User: The target is a DUF5994 family protein from Nocardioides: MVTSIGPTPTTPRVALRLRMLDDAGGDRGPHGYWWPQSRDLPLELADLVDGMPPAWGNVLRAVYSPPDWDQRVRRVPVARGTIKTGCFPDDDTQRMQLLMWDHRLLSIVVIPAGSDADEAALTLSRGSGHDEARGGA

The starting antibody Fv, with heavy (HC) and light (LC) chains each numbered sequentially: VH: QVQLVQSGAEVKKPGASVKVSCKAFGYTFTDHHIHWVRQAPGQGLEWVGWISPKKGTTNYAQKFQGRVTMTRDTSISTAYMELSRLRSDDTAVYYCARFISVIESLDIWGQGTMVTVSS VL: DIQMTQSPSSVSASVGDRVTIACRASESTDAVVNWYQQRPGKAPQLLIYADFFLQSGVPSRFSGSGSGTDFTLTINSLQPEDFATYYCQQEDNFRLTFGGGTKLEIK

Predicted structure:
């Protein structure tokens, strides 16, 4: 092939790697586990928001842990427009909170993009409502 | 069922210190920052600062920097605020409150602790 | 830090009236605005969060609106329990700022 390759050849993207939990005990969370494919916050958050299962509705706002990501941003373009973001202080990692348009506050465990694939996949592929040994995360 | 319970009222002389406690019930204490907000008689709300129960890190309003110390004891789910070199204009009700990051708000408040500084 | 200016500082109204309280941020940061109700002798309570969502248990006669730097709290058909002081609040750079408060009194 004699044509140029796009700006950054990387691992091919796969479908959103997200597991939402139907009954997480109300406010206690976590409500889901997410394994992003990179540390590129605008790209990965758009993937999460656009891929959120319909039963969970639309995301209004997200708050992230700055050490998890290569950027800090206040707005992220998504398919339906733009969502606003905020940050946790730097004292916690591997978490995200979502404010949904139906008023729910969701806590998401962020599995680091570079995590061991077998362990991360086990956490995401387990049977519903259970995070014992096979969850590993 | 979620609640914050504060220590009782204090009467202090100028120059003394006061330490107010705030015990958390019904949630995981280390999951949320605790903010301290005070209110002088007849006045509005004034933010004092916050503590991370998980890390013990703090952030203080500039006005209180050097006079306030916030600590916590995670084994008893309790946060503390100590204010030193008290002045009469430190007379106020001191509240602790739980912070919810995604909505940037204080959703549960303690009942308040009246601190009176008089000669 | 952001300054939050509330107006009016006080208002007298009757049961059944409609009241609007304004809150203006000194600049737009895209932060949400929260509203608190404080009844006499009580701790503040979260009333409205994220500009316009009602906290659990808050009656539908309360509503929040606004964007940018200008935000409002509206109370339709005032009830006796609504006579209280109301505060707006934002977060900026991990620090909280409150408006000066609006005291709602019985006329």
């Amino acid at each position: 092939m004699v044509t140029s390759i796009g700006p950054t050849p990387t691992t091919p993207r796969v479908a959103l790697r997200l597991r939402m939990l139907d009954d997480a005990g109300g406010d206690r969370g976590p409500h889901g586990y997410w394994w992003p494919q990179s540390r590129d916050l605008p790209l990965e958050l758009a993937d999460l928001v656009d891929g959120m299962p319909p039963a969970w509705g639309n995301v209004l706002r997200a708050v992230y842990s700055p050490p998890d990501w290569d950027q800090r941003v206040r707005r992220v373009p998504v398919a339906r427009g733009t969502i606003k973001t905020g940050c946790f202080p730097d004292d916690d990692t591997q978490r995200m909170q979502l404010l949904m348009w139906d008023h729910r506050l969701l806590s998401i465990v962020v599995i680091p993009a570079g995590s061991d694939a077998d362990e991360a996949a086990l956490t995401l592929s387990r049977g519903s409502g259970h995070d014992e040994a096979r969850g590993g995360a | 069922q979620v609640q914050l319970v504060q220590s009782g009222a204090e009467v202090k002389k100028p120059g003394a210190s006061v330490k107010v406690s705030c015990k958390a019930f019904g949630y995981t204490f280390t999951d949320h920052h605790i903010h301290w907000v005070r209110q002088a008689p007849g006045q509005g709300l004034e933010w004092v600062g916050w503590i991370s129960p998980k890390k013990g890190t703090t952030n203080y309003a500039q006005k209180f920097q050097g006079r306030v110390t916030m600590t916590r004891d995670t084994s008893i789910s309790t946060a503390y605020m100590e204010l030193s070199r008290l002045r009469s204009d430190d007379t106020a009700v001191y509240y602790c409150a739980r912070f919810i990051s995604v909505i940037e708000s204080l959703d549960i408040w303690g009942q308040g602790t009246m601190v009176t500084v008089s000669s | 830090d952001i300054q939050m200016t509330q107006s009016p500082s006080s208002v007298s109204a009757s049961v059944g009236d409609r009241v609007t309280i304004a809150c203006r941020a000194s600049e737009s940061t895209d932060a949400v605005v929260n509203w608190y109700q404080q009844r006499p002798g009580k701790a503040p309570q979260l009333l409205i969060y994220a500009d316009f969502f009602l906290q659990s248990g808050v009656p539908s006669r309360f509503s929040g609106s606004g964007s940018g730097t200008d935000f409002t709290l509206t109370i339709n058909s005032l009830q006796p329990e609504d006579f209280a002081t109301y505060y707006c609040q934002q977060e900026d750079n991990f620090r909280l700022t409150f408006g000066g408060g609006t005291k709602l009194e019985i006329k």

Advisor: All structures and binding outcomes here are computed, with no experimental measurements behind them.

User: If the binder carries HC p.Lys55Leu + HC p.Ser101Leu + LC p.Asp30Gln, does binding get stronger?

Advisor: No, predicted binding weakens sharply, so the start remains the template. Neutral glutamine cannot keep LC Asp30's salt bridge to target Arg75. That may contribute, but the variant has no reliable modelled placement, and the edits cannot be separated.

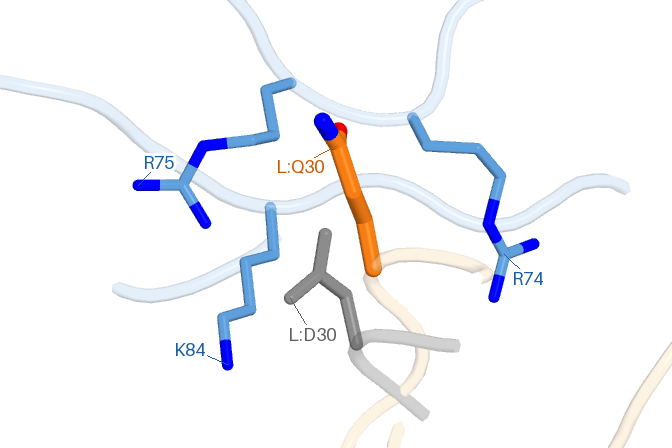
LC p.Asp30Gln, old side chain gray and new orange, with target Arg74, Arg75 and Lys84 in blue. The close-ups each come from a single predicted structure, whose polar contacts are dashed; a bond that most other predictions lack is treated as absent in the text.

User: Which direction does binding move with LC p.Tyr49Gln + LC p.Phe94Lys?

Advisor: Steeply downward, in the prediction. LC Phe94 rests against target Cys87, Phe88 and Pro89, while framework LC Tyr49 only grazes the target. Charged lysine probably suits that nonpolar patch poorly, though no dependable complex emerges to confirm it.

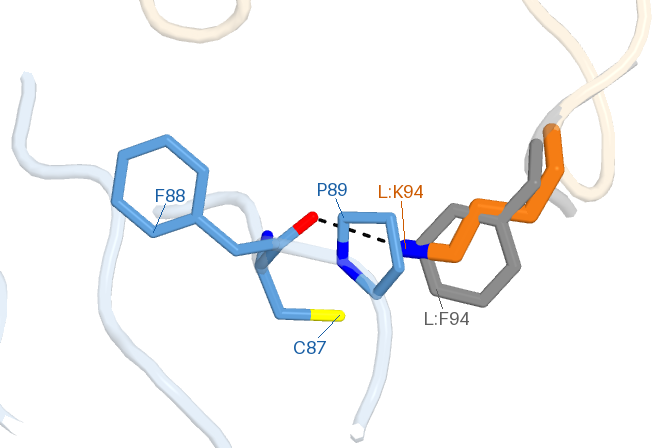
LC p.Phe94Lys beside target Cys87, Phe88 and Pro89.

User: Rank HC p.Ile100Asn + HC p.Val102Leu + LC p.Asp51Glu against the template: which binds more strongly?

Advisor: The template, by a wide predicted margin. HC Val102, in CDR-H3, nestles among target strand residues Val63, Gln97, Leu98 and Leu99; the other two positions make little contact. Leucine's shape may fit badly, but the variant's contacts are too uncertain to tell.

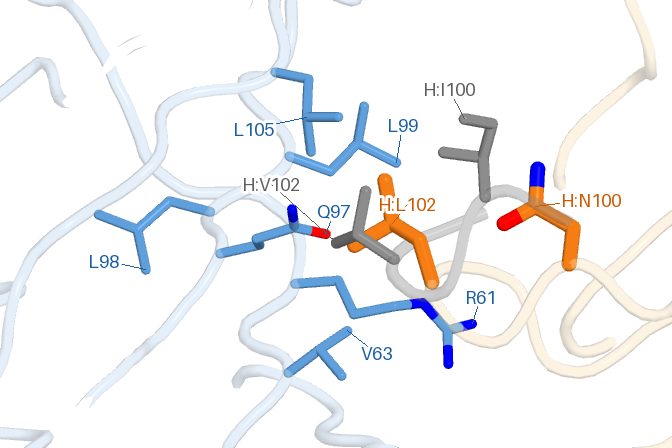
HC p.Val102Leu + HC p.Ile100Asn near target Val63, Leu99 and Leu105.

User: True or false: HC p.His33Phe + HC p.Thr57His + LC p.Phe94Asn binds less tightly than the template.

Advisor: True, it is predicted to bind less tightly. HC Phe33 preserves contact with target Pro89, and HC His57 loses only a marginal contact. LC Asn94 gives up most of phenylalanine's packing, making it the likeliest cause.

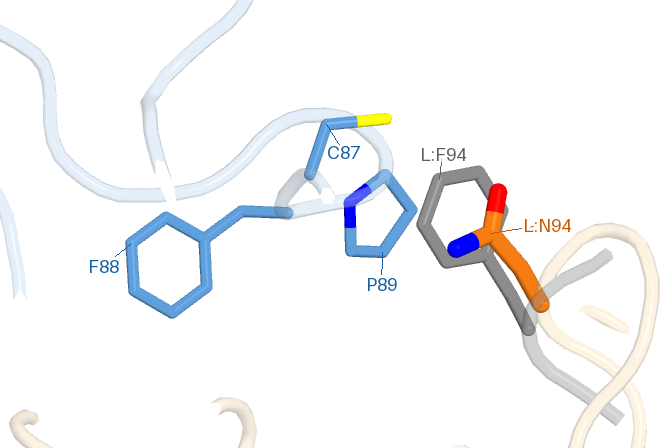
LC p.Phe94Asn with target Cys87, Phe88 and Pro89.

User: Can HC p.Thr57Asn + LC p.Tyr49Phe + LC p.Phe94Tyr be regarded as beneficial?

Advisor: No, it is inconsequential for predicted binding. LC Tyr94 retains the ring's packing and hydrogen-bonds to target Phe88's backbone. HC Asn57 hydrogen-bonds to target Asp91, and LC Phe49 meets target His103. These additions bring no net gain, so the template stays.

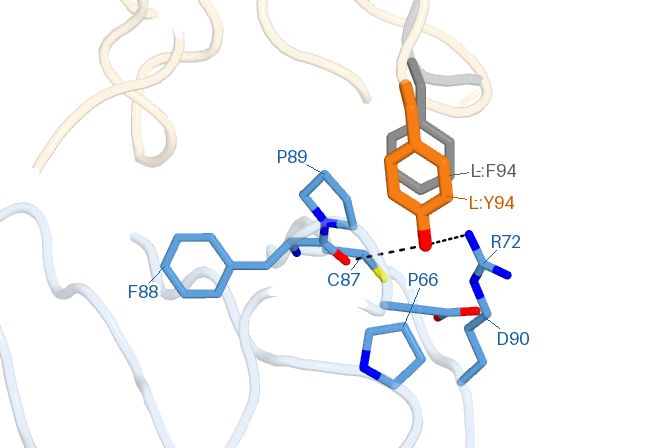
LC p.Phe94Tyr alongside target Cys87, Phe88 and Pro89.

User: If the binder carries LC p.Phe53His, does binding strengthen?

Advisor: No, modelled binding stays about the same. Either ring in CDR-L2 lies against target Leu60, Trp101 and His103. New hydrogen bonds reach target His103, while HC Val102 loses its backbone bond to target Gln97.

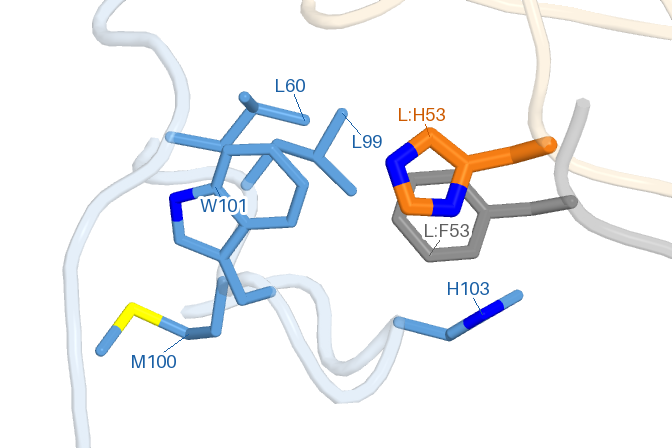
LC p.Phe53His near target Leu60, Trp101 and His103.

User: Which way does binding move with HC p.Trp50Met?

Advisor: Downward, as computed. HC Trp50, in CDR-H2, leans on target Pro89, whereas methionine makes no lasting contact. Proline packs well against aromatic faces, which plausibly explains the loss.

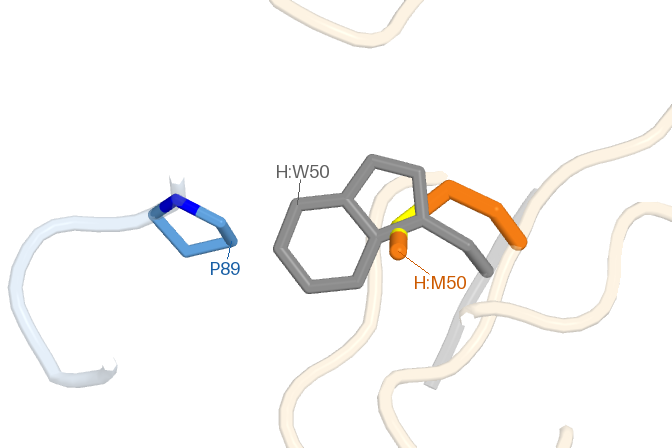
HC p.Trp50Met beside target Pro89.

User: Which binds more strongly, HC p.Ser101Trp or the template?

Advisor: Neither; their predictions look equivalent. Tryptophan keeps serine's contact with target Phe88 and reaches target Pro89, but HC His33 loses that proline, so the changes may cancel.

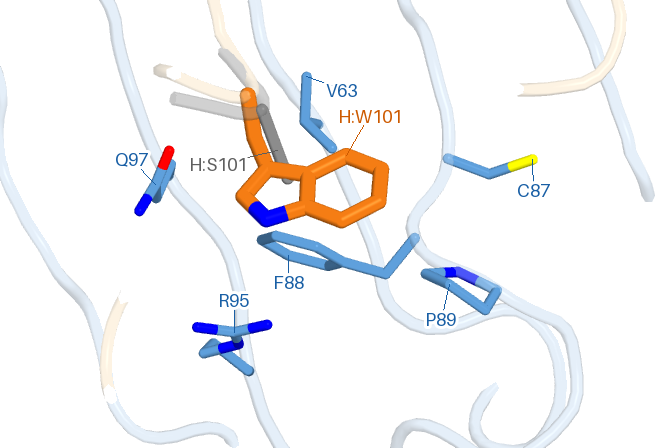
HC p.Ser101Trp with target Val63, Phe88 and Pro89.

User: True or false: HC p.Val102Ile binds less tightly than the template.

Advisor: False; it is expected to bind more tightly and becomes the template. Isoleucine keeps valine's packing and extends it to target Arg61, Ala62 and Leu105. Its extra carbon probably fills this largely nonpolar site better, despite a lost backbone hydrogen bond to target Gln97.

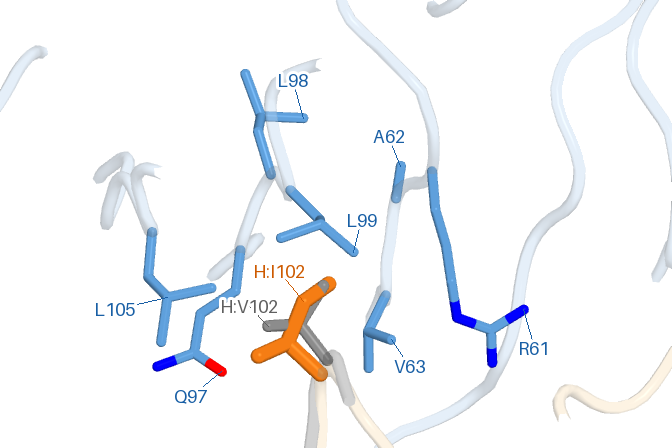
HC p.Val102Ile among target Ala62, Val63, Leu99 and Leu105.

User: Can HC p.Ser101Gly be considered beneficial?

Advisor: No, it is predicted to be highly detrimental. Glycine loses serine's packing against target Phe88 and only brushes target Val63. It may also make CDR-H3 too flexible.

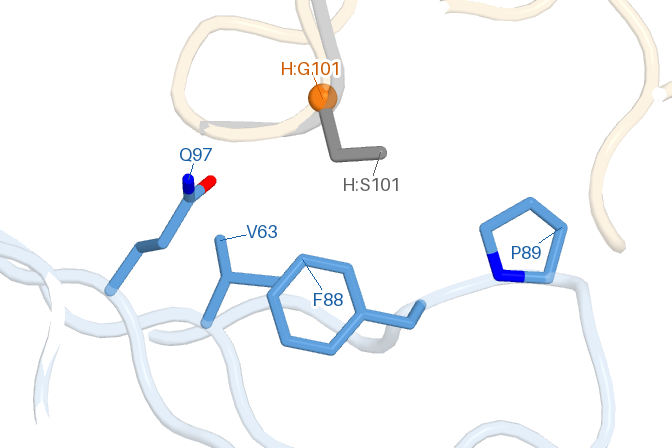
HC p.Ser101Gly near target Val63 and Phe88.

User: With HC p.Glu104His, does binding get stronger?

Advisor: No, predicted binding weakens greatly, and the binder finds no convincing placement. HC Glu104 forms a salt bridge with target Arg61, which mostly neutral histidine is unlikely to replace.

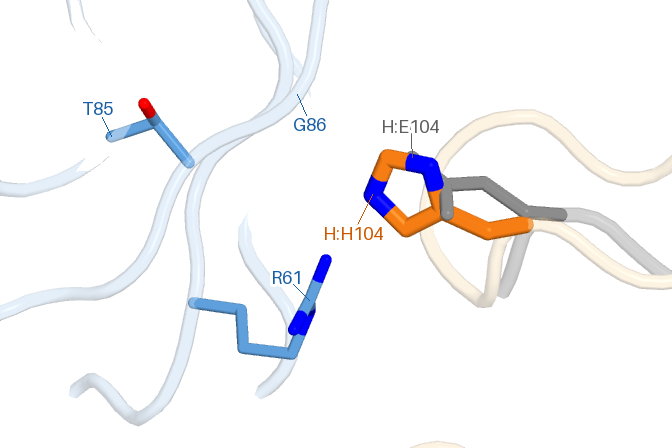
HC p.Glu104His beside target Arg61.

User: Where does binding go with HC p.Ser52Asn + LC p.Phe53Leu?

Advisor: Upward, by prediction, and both edits join the template. HC Asn52 keeps serine's hydrogen bond to target Asp90. LC Leu53 holds target Leu60, Leu99 and His103 but releases Trp101, while LC Ala31's backbone gains a bond to target Lys84. These contacts do not reveal which edit helps.

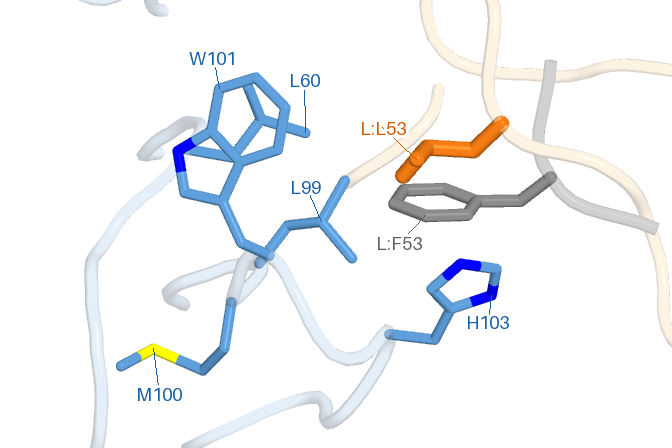
LC p.Phe53Leu with target Leu60, Leu99, Trp101 and His103.

User: How does HC p.His33Ala + LC p.Leu53Phe rank against the template?

Advisor: The template is predicted to bind far more strongly. Alanine, in CDR-H1, loses histidine's packing on target Pro89 and hydrogen bond to target Asp90. LC Phe53 regains target Trp101, but links to target Arg28 and Lys84 disappear elsewhere. Losing histidine may matter most, though this round does not isolate it.

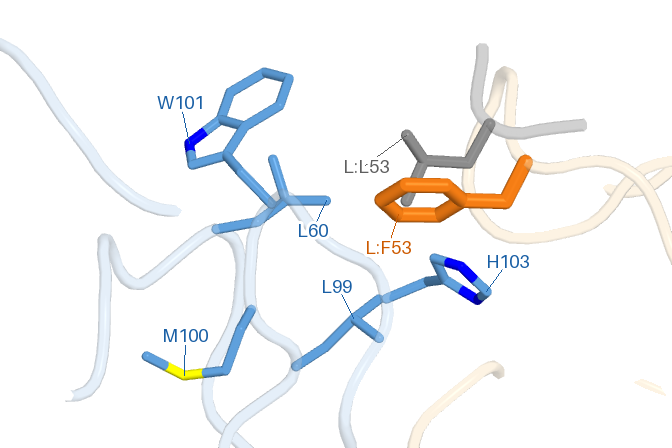
LC p.Leu53Phe with target Leu60, Leu99, Trp101 and His103.

User: True or false: HC p.Ser101Ile + HC p.Ile102Val + HC p.Glu104Asp binds less tightly than the template.

Advisor: False; computed binding tightens, and all three carry forward. HC Ile101 keeps target Phe88, adding packing on target Val63 and a backbone bond to target Arg61. HC Val102 gives up target Ala62. HC Asp104 loses glutamate's salt bridge to target Arg74 but keeps the one to Arg61 and packs against it. Better packing by its neighbours may offset the smaller valine.

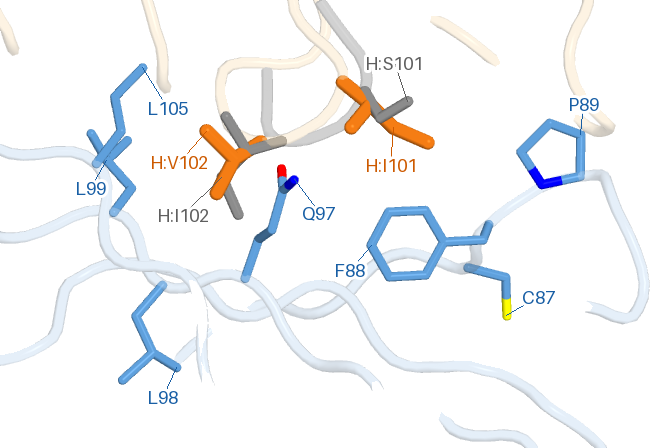
HC p.Ile102Val + HC p.Ser101Ile near target Phe88, Gln97, Leu99 and Leu105.

User: Is HC p.Ser101 restored by HC p.Ile101Ser + LC p.Thr29Asp to any benefit?

Advisor: No, the pair is predicted to be detrimental. HC Ser101 loses target Val63, while LC Asp29 preserves threonine's backbone bond to target Arg74. Reduced nonpolar packing is the likelier explanation, though either edit could contribute.

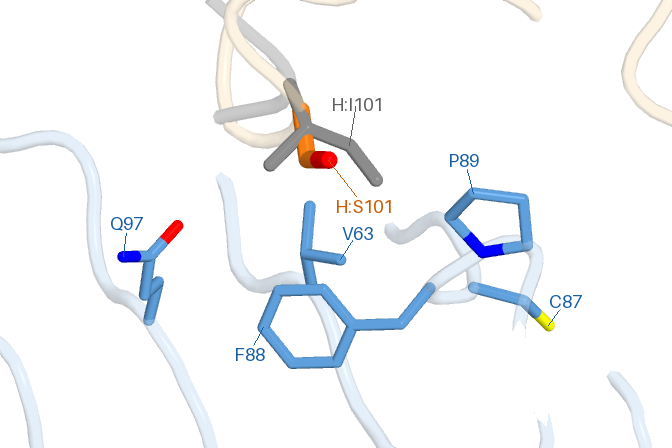
HC p.Ile101Ser beside target Val63 and Phe88.

User: Which design ranks highest overall?

Advisor: The template carrying HC p.Ser52Asn + HC p.Ser101Ile + HC p.Glu104Asp + LC p.Phe53Leu, whose confidently modelled interface ranks far above the start: VH: QVQLVQSGAEVKKPGASVKVSCKAFGYTFTDHHIHWVRQAPGQGLEWVGWINPKKGTTNYAQKFQGRVTMTRDTSISTAYMELSRLRSDDTAVYYCARFIIVIDSLDIWGQGTMVTVSS VL: DIQMTQSPSSVSASVGDRVTIACRASESTDAVVNWYQQRPGKAPQLLIYADFLLQSGVPSRFSGSGSGTDFTLTINSLQPEDFATYYCQQEDNFRLTFGGGTKLEIK

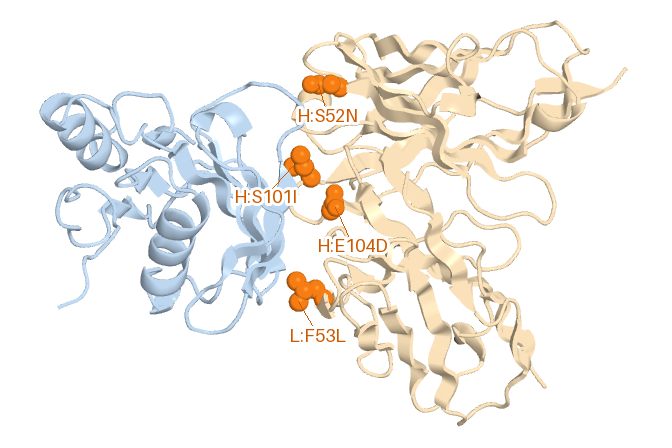
The final complex, target pale blue and binder pale orange, with side chains that differ from the start as orange spheres.

User: What does this target want from a binder?

Advisor: The predictions favor a nonpolar CDR-H3 against target Val63, Phe88 and Leu99, with an acid at HC 104 for target Arg61. HC 101 is isoleucine in the best combination. HC 102 suits valine or isoleucine, both branched near the backbone, with isoleucine ahead when compared alone.

Around target Pro89, they favor rings: HC Trp50, HC His33, and phenylalanine or tyrosine at LC 94. Leucine at LC 53, facing target Leu60 and His103, does well paired with HC Asn52, and acidic LC Asp30 complements target Arg75.

They disfavor glycine at HC 101, histidine at HC 104 and methionine at HC 50. Less certainly, because the edits come in groups, they disfavor removing the rings at HC 33 and LC 94, or placing leucine at HC 101 or 102.